# A nanobody against a Mu-like prophage FluMu N-terminal domain-containing protein

Target, from Hyphomicrobiales: MKTVTILSDFSGYPNGKDERVFAKGDEPELSNEYADLLVSKGLAREVATPKSPAKAEPATPAQKDADA

Starting nanobody, numbered sequentially: QVQLVESGGGLVQAGGSLKVSCAASGRTFSINLMAWFRQAPGKEREFVSGISRGGRTKYADSVKGRFTISRDNTKNTVSLQMDSLKPEDTAVYYCAADDDPYLGMSVAAAYDYWGQGTQVTVSS

Backbone model:
Amino acid sequence: MKTVTILSDFSGYPNGKDERVFAKGDEPELSNEYADLLVSKGLAREVATPKSPAKAEPATPAQKDADA
Amino acid sequence: QVQLVESGGGLVQAGGSLKVSCAASGRTFSINLMAWFRQAPGKEREFVSGISRGGRTKYADSVKGRFTISRDNTKNTVSLQMDSLKPEDTAVYYCAADDDPYLGMSVAAAYDYWGQGTQVTVSS
Repeated sequence: MKTVTILSDFSGYPNGKDERVFAKGDEPELSNEYADLLVSKGLAREVATPKSPAKAEPATPAQKDADA
Repeated sequence: QVQLVESGGGLVQAGGSLKVSCAASGRTFSINLMAWFRQAPGKEREFVSGISRGGRTKYADSVKGRFTISRDNTKNTVSLQMDSLKPEDTAVYYCAADDDPYLGMSVAAAYDYWGQGTQVTVSS
């Protein structure tokens, strides 16, 4: 699960069946996969996580996937 | 990678009918959502109609009852039958497609693939 900031009003189907409405400025907690979809479409951005005290194992060391 | 090509646009009198079609090519087996958007001069692009792979359809209120979307999954084409056309329907009509069904059909940002557009002009 991760929290995102919704950047524009829209609706979607996070579970593929039930419509859910998102309003600009909402900060829902969503599955990682759905949150990533919204970010990739420009409909949301991740809430900047304060430094995580339990950043147990490293994610990707290089994230500069500049293409997209 | 998917390419979309629109066809069928043209000039028609008010009250008339026109059918626009969109053919998808490339990696078309992954396409779930297909939709029509339109943009009139001086206006923002707006959703017209959409259809999922499973046949779920949606229409903008301004065209409901006049336009009919249909889809042929075998040929990977989507068509929009436009009846009772009005001058305010004049616009460039864009075909759009996306692999994911998890956003509403009216959400333009949801669509990764776009055609070049076909002009529809309705004279009064």

Every structure here is computed, and every binding outcome is inferred from those models rather than measured.

## The middle of CDR3

The first candidate changes glycine 104 to tyrosine and valine 107 to phenylalanine in CDR3, the binder's third hypervariable loop. The starting design has no reliable docking position, so neither old residue has assignable contacts. The candidate is predicted to underperform the start. It also lacks a dependable pose, so contacts cannot explain the loss.

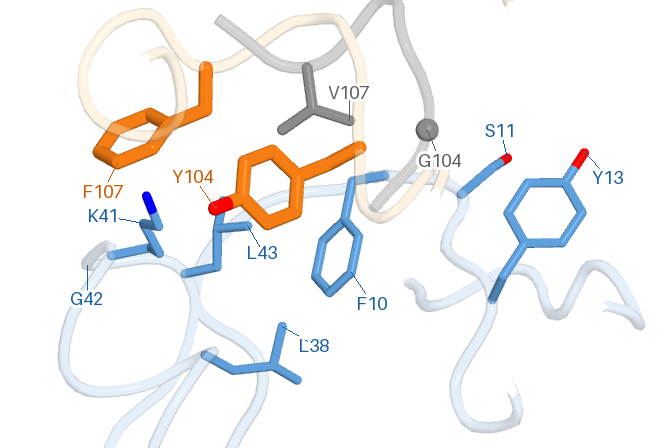
Tyrosine 104 and phenylalanine 107 near target Phe10, Ser11 and Leu43, with old side chains gray, new ones orange and target residues blue. Here and below, any dashes link polar atoms that lie close in one sampled model; a bond that most other predictions lack is treated as absent in the text.

The next candidate changes tyrosine 102 to serine and glycine 104 to alanine, again with no known contacts to lose. With both introduced, predicted binding stays about the same. The placement remains uncertain, and the start remains the running best.

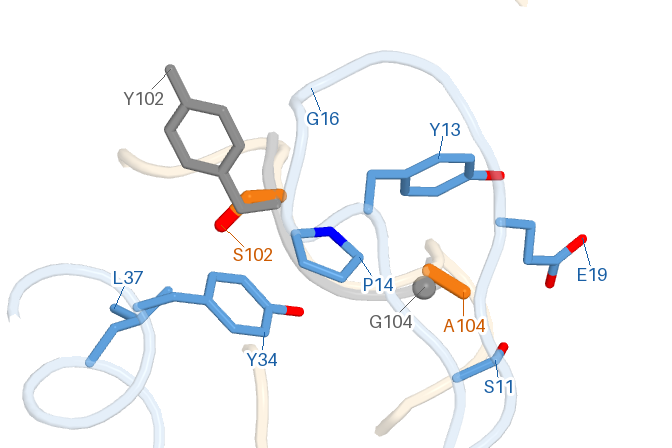
Tyrosine 102 to serine and glycine 104 to alanine, near target Ser11, Tyr13 and Tyr34.

Glycine 104 to aspartate puts a short acidic side chain at that still unplaced position. It produces a large predicted gain and becomes the running best. The complex is now well defined: Asp104 rests against target Ser11, and their backbones form a hydrogen bond. Replacing flexible glycine may steady the loop enough to outweigh the nearby like charge of target Glu19.

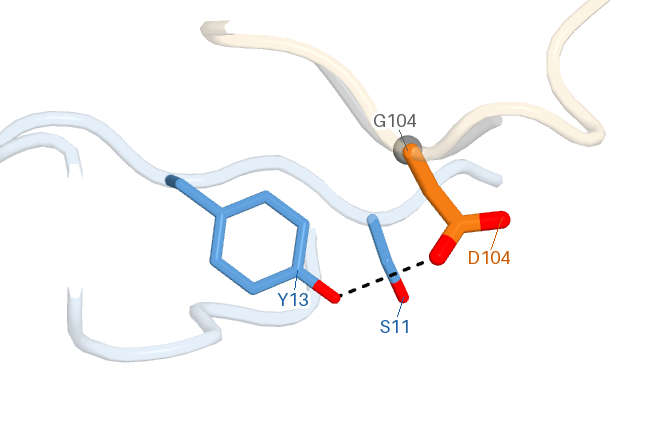
Glycine 104 to aspartate, beside target Ser11 and Tyr13.

Aspartate 104 to threonine removes that charge from the residue paired with target Ser11. The computed outcome is strongly negative, and the pose becomes unreliable. Threonine branches right next to the backbone, which may disfavor the loop shape that the pairing needs.

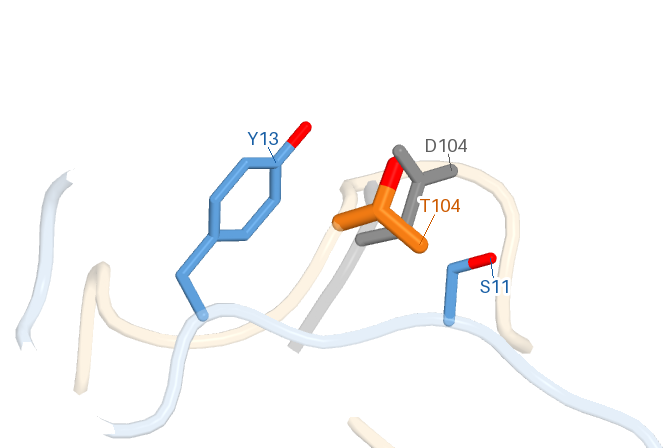
Aspartate 104 to threonine, overlaid on the earlier pose near target Ser11 and Tyr13.

## Around target Phe10, Leu37 and Leu43

Valine 107 to arginine replaces a side chain nestled against target Phe10 and Leu43. This candidate is predicted to fall far below the running best. No convincing complex remains, probably because a long, charged group suits this nonpolar patch poorly.

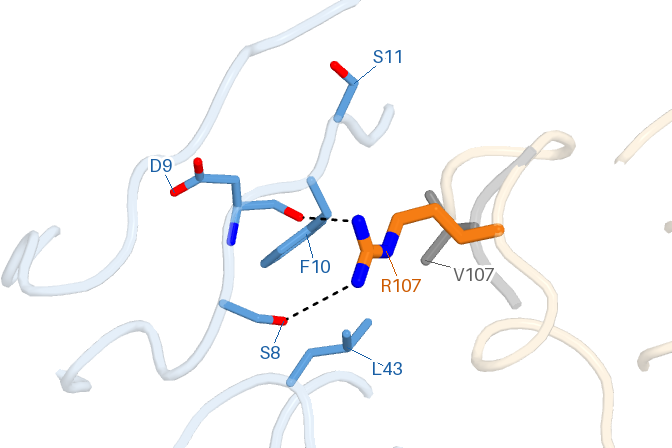
Valine 107 to arginine, near target Asp9, Phe10 and Leu43.

Tyrosine 102 to histidine comes together with alanine 110 to leucine. Tyr102 pairs backbones with target Tyr13, lies against Gly16, Tyr34 and Leu37, and makes a backbone hydrogen bond to Tyr34. The backbone of binder Ala110 hydrogen-bonds to target Lys41. With both mutations, modelled binding weakens sharply and the docking becomes uncertain. A smaller ring at 102, crowding at 110, or both could be responsible.

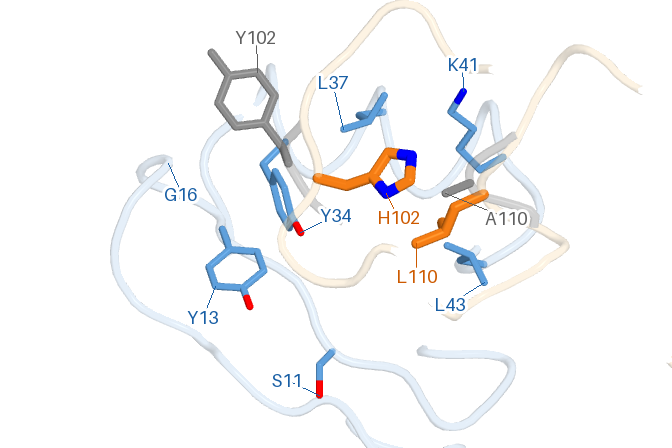
Tyrosine 102 to histidine and alanine 110 to leucine, overlaid on the earlier pose near target Tyr13, Tyr34 and Lys41.

Aspartate 100 to isoleucine alters a residue that leans on target Leu37. It produces a large predicted loss, leaving no trustworthy pose. A leucine neighbor might seem to invite a hydrophobic partner, so the contact does not explain this; the loop may need a small polar residue here.

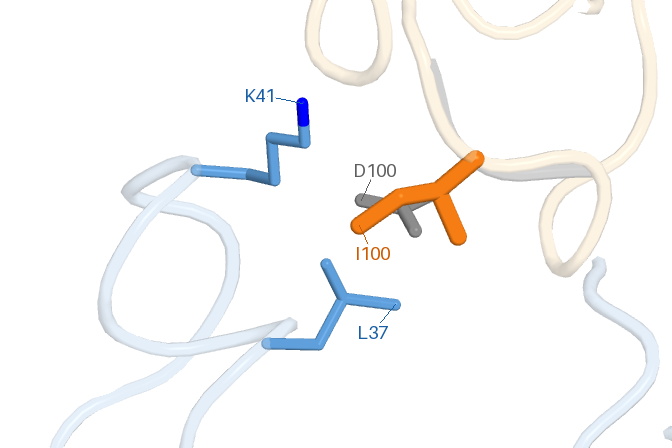
Aspartate 100 to isoleucine, overlaid on the earlier pose near target Leu37 and Lys41.

Alanine 109 to glutamate lengthens a side chain touching target Leu43. The computed outcome is roughly flat, and the mutation is not kept. Glu109 preserves the contact, suggesting that its charged tip can point toward solvent.

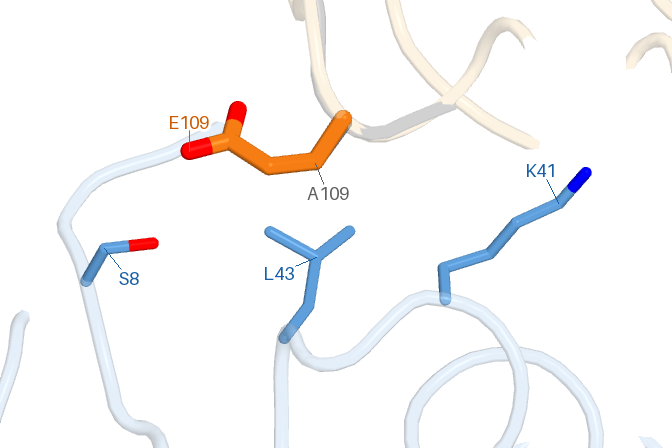
Alanine 109 to glutamate, near target Lys41 and Leu43.

Valine 107 to leucine adds one carbon against target Phe10 and Leu43. The candidate roughly matches the running best in predicted binding, so valine stays. Leu107 keeps both partners, and binder Leu103 gains contact with target Lys41. The patch appears to accept either modest aliphatic side chain.

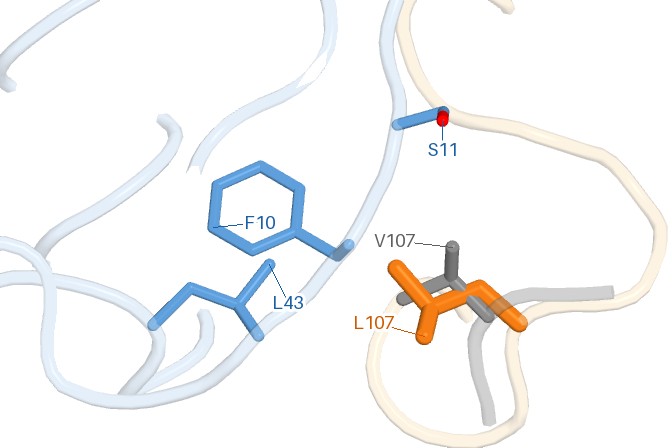
Valine 107 to leucine, beside target Phe10 and Leu43.

## Facing the target's strand and helix

Aspartate 104 to arginine reverses the charge of the residue that pairs with target Ser11 and sits near Glu19. Predicted binding weakens greatly, and the binder has no settled placement. Charge complementarity seems insufficient to make up for so long a side chain.

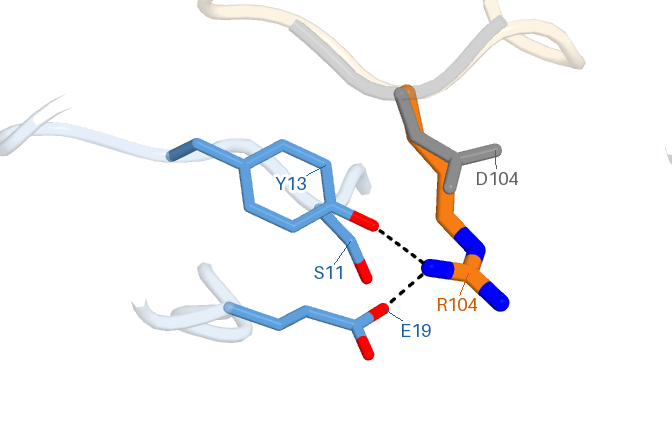
Aspartate 104 to arginine, near target Ser11, Tyr13 and Glu19.

Leucine 103 to tyrosine enlarges another residue that contacts target Phe10 and Leu43. It produces a steep predicted loss, and the model no longer places the binder reliably. The rigid ring and its hydroxyl may not fit this hydrophobic space.

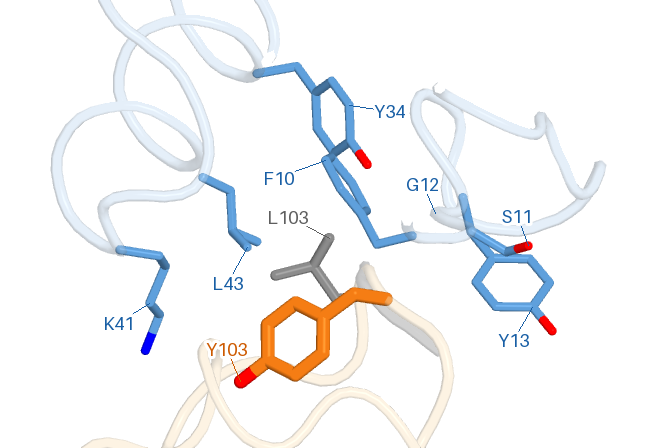
Leucine 103 to tyrosine, near target Phe10, Tyr34 and Leu43.

Aspartate 100 to asparagine is combined with proline 101 to leucine. Asp100 rests on target Leu37, while Pro101 only grazes target Tyr13. The computed outcome is negative. Asn100 merely brushes target Leu37 and Lys41, and Leu101 skims target Tyr13 and Gly16. Losing proline's rigidity could loosen the loop, though the two effects are not separated.

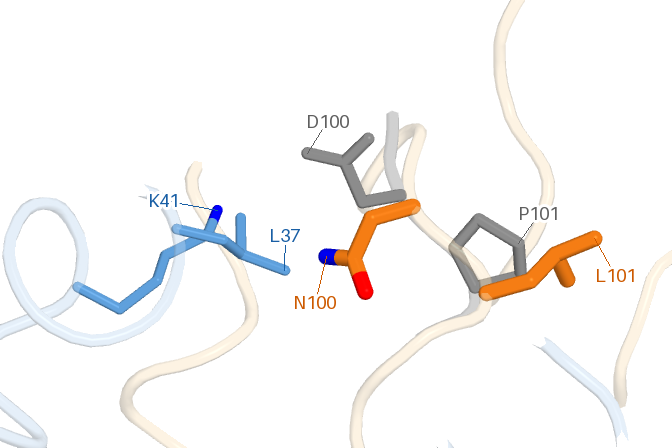
Aspartate 100 to asparagine and proline 101 to leucine, with target Leu37 and Lys41.

Leucine 103 to isoleucine reshapes the side chain against target Phe10 and Leu43 without changing its size. The candidate is predicted to outperform the running best and takes its place. Ile103 keeps target Leu43 and trades Phe10 for Leu37 and Leu38. Its different branching seems to fit the leucines of the target's helix more snugly.

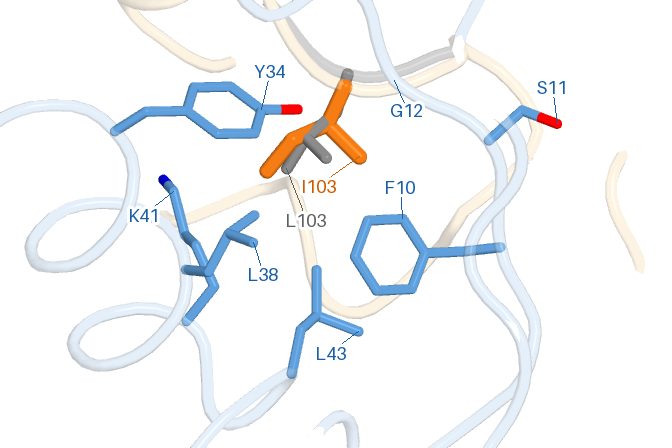
Leucine 103 to isoleucine, among target Phe10, Leu38 and Leu43.

Tyrosine 102 to aspartate removes the ring lying against target Gly16, Tyr34 and Leu37, at the position paired with Tyr13. Modelled binding weakens severely, and no credible pose survives. Aspartate could in principle make the same backbone bonds, so the ring's broad nonpolar surface is probably what is missed.

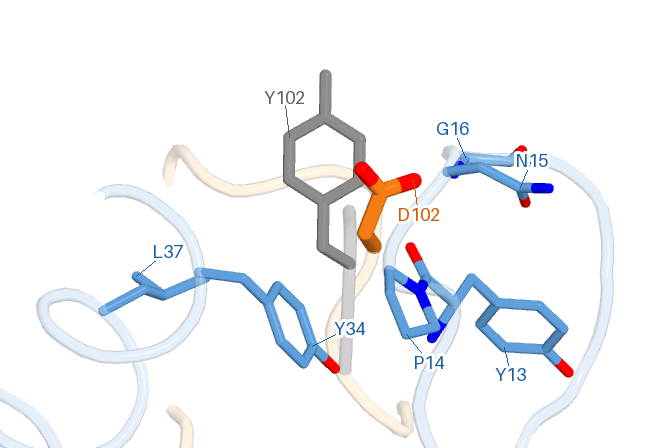
Tyrosine 102 to aspartate, overlaid on the earlier pose near target Tyr13, Tyr34 and Leu37.

Aspartate 104 to arginine returns, now alongside Ile103, with the aspartate still bonded to target Ser11 and close to Glu19. It produces a predicted loss. This time the pose holds: Arg104 retains the Ser11 contacts and forms a salt bridge with target Glu19. That attraction apparently does not repay the cost of accommodating a long, flexible side chain.

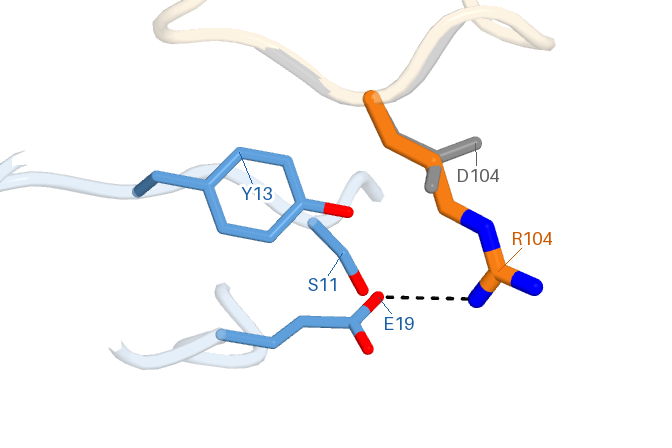
Aspartate 104 to arginine in the Ile103 design, with target Ser11, Tyr13 and Glu19.

Aspartate 104 to glutamate keeps the charge beside target Ser11 but extends it by one carbon. The computed outcome is negative. Glu104 retains the Ser11 contacts and reaches target Tyr13, while binder Ile103 picks up target Lys41. The added contacts do not account for the decline, which again suggests that a short side chain suits this position.

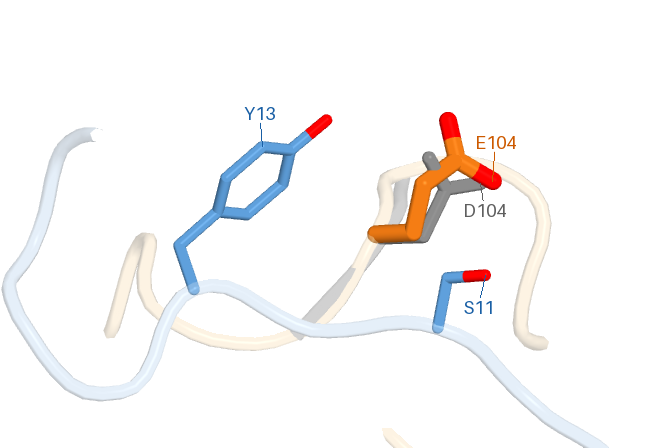
Aspartate 104 to glutamate, beside target Ser11 and Tyr13.

## Near target Lys41, Leu37 and Ser11

Alanine 110 to tyrosine adds a ring where the binder's backbone hydrogen-bonds to target Lys41. The candidate is predicted to fall far short of the running best, and its placement is doubtful. Bulk here may prevent the backbone from approaching the lysine, a reading also consistent with the earlier Leu110 candidate.

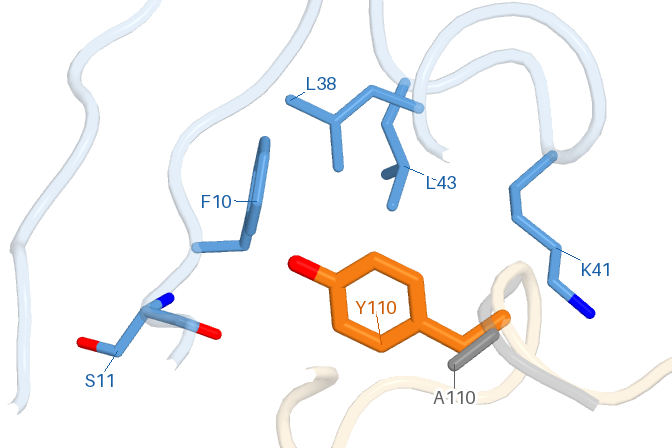
Alanine 110 to tyrosine, overlaid on the earlier pose near target Leu38, Lys41 and Leu43.

Aspartate 100 to asparagine and aspartate 104 to asparagine neutralize two residues, one against target Leu37, the other paired with target Ser11 near Glu19. With both introduced, predicted binding improves, giving a new running best. Asn100 stays against Leu37. Asn104 keeps the backbone pairing and adds hydrogen bonds to Ser11 and Glu19. An amide of aspartate's size plausibly turns repulsion into attraction, but neither mutation is tested alone, so the gain belongs to the pair.

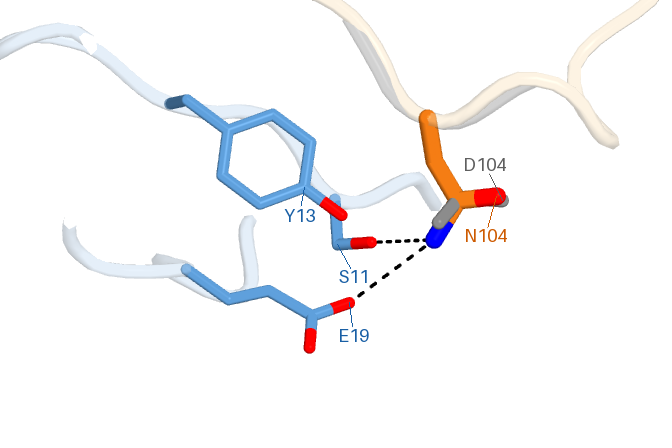
Aspartate 104 to asparagine, with target Ser11, Tyr13 and Glu19.

## What the target wants from a binder

That candidate is the best overall. It differs from the start by Asn100, Ile103 and Asn104, has a confidently modelled interface, and is predicted to bind far better.

Final sequence: QVQLVESGGGLVQAGGSLKVSCAASGRTFSINLMAWFRQAPGKEREFVSGISRGGRTKYADSVKGRFTISRDNTKNTVSLQMDSLKPEDTAVYYCAADDNPYINMSVAAAYDYWGQGTQVTVSS

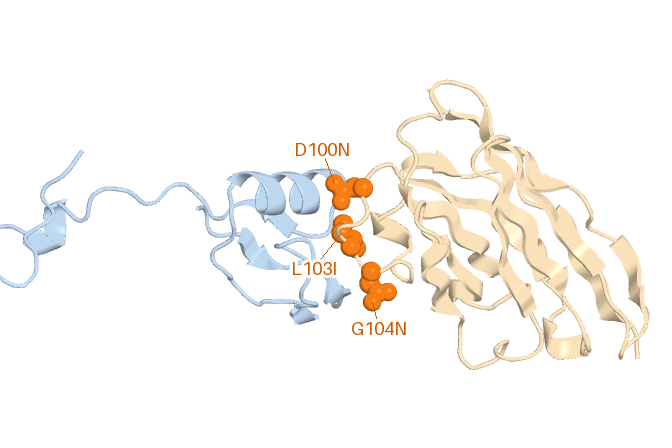
The final complex, with the target pale blue, the binder pale orange and side chains that differ from the start as orange spheres.

The predictions favor a CDR3 that pairs its backbone with target Ser11 and Tyr13 while covering the hydrophobic surface of Phe10, Tyr34, Leu37, Leu38 and Leu43. Binder positions 102 to 104 form the core: tyrosine at 102, a compact aliphatic residue at 103, preferably isoleucine, and a short polar one at 104, aspartate or, in the best design, asparagine.

Around that core, the models favor aspartate or asparagine at 100, valine or leucine at 107, and alanine at 110, while 109 accepts alanine or glutamate. Target Lys41 is held by the backbone of binder Ala110 and by salt bridges from binder Asp98 and Asp112, neither of which is varied here.

The predictions argue against rings at 103 or 110, arginine at 107, isoleucine at 100, aspartate at 102, and threonine or long side chains at 104. On this surface, size and shape appear to count for more than an extra contact or an opposite charge.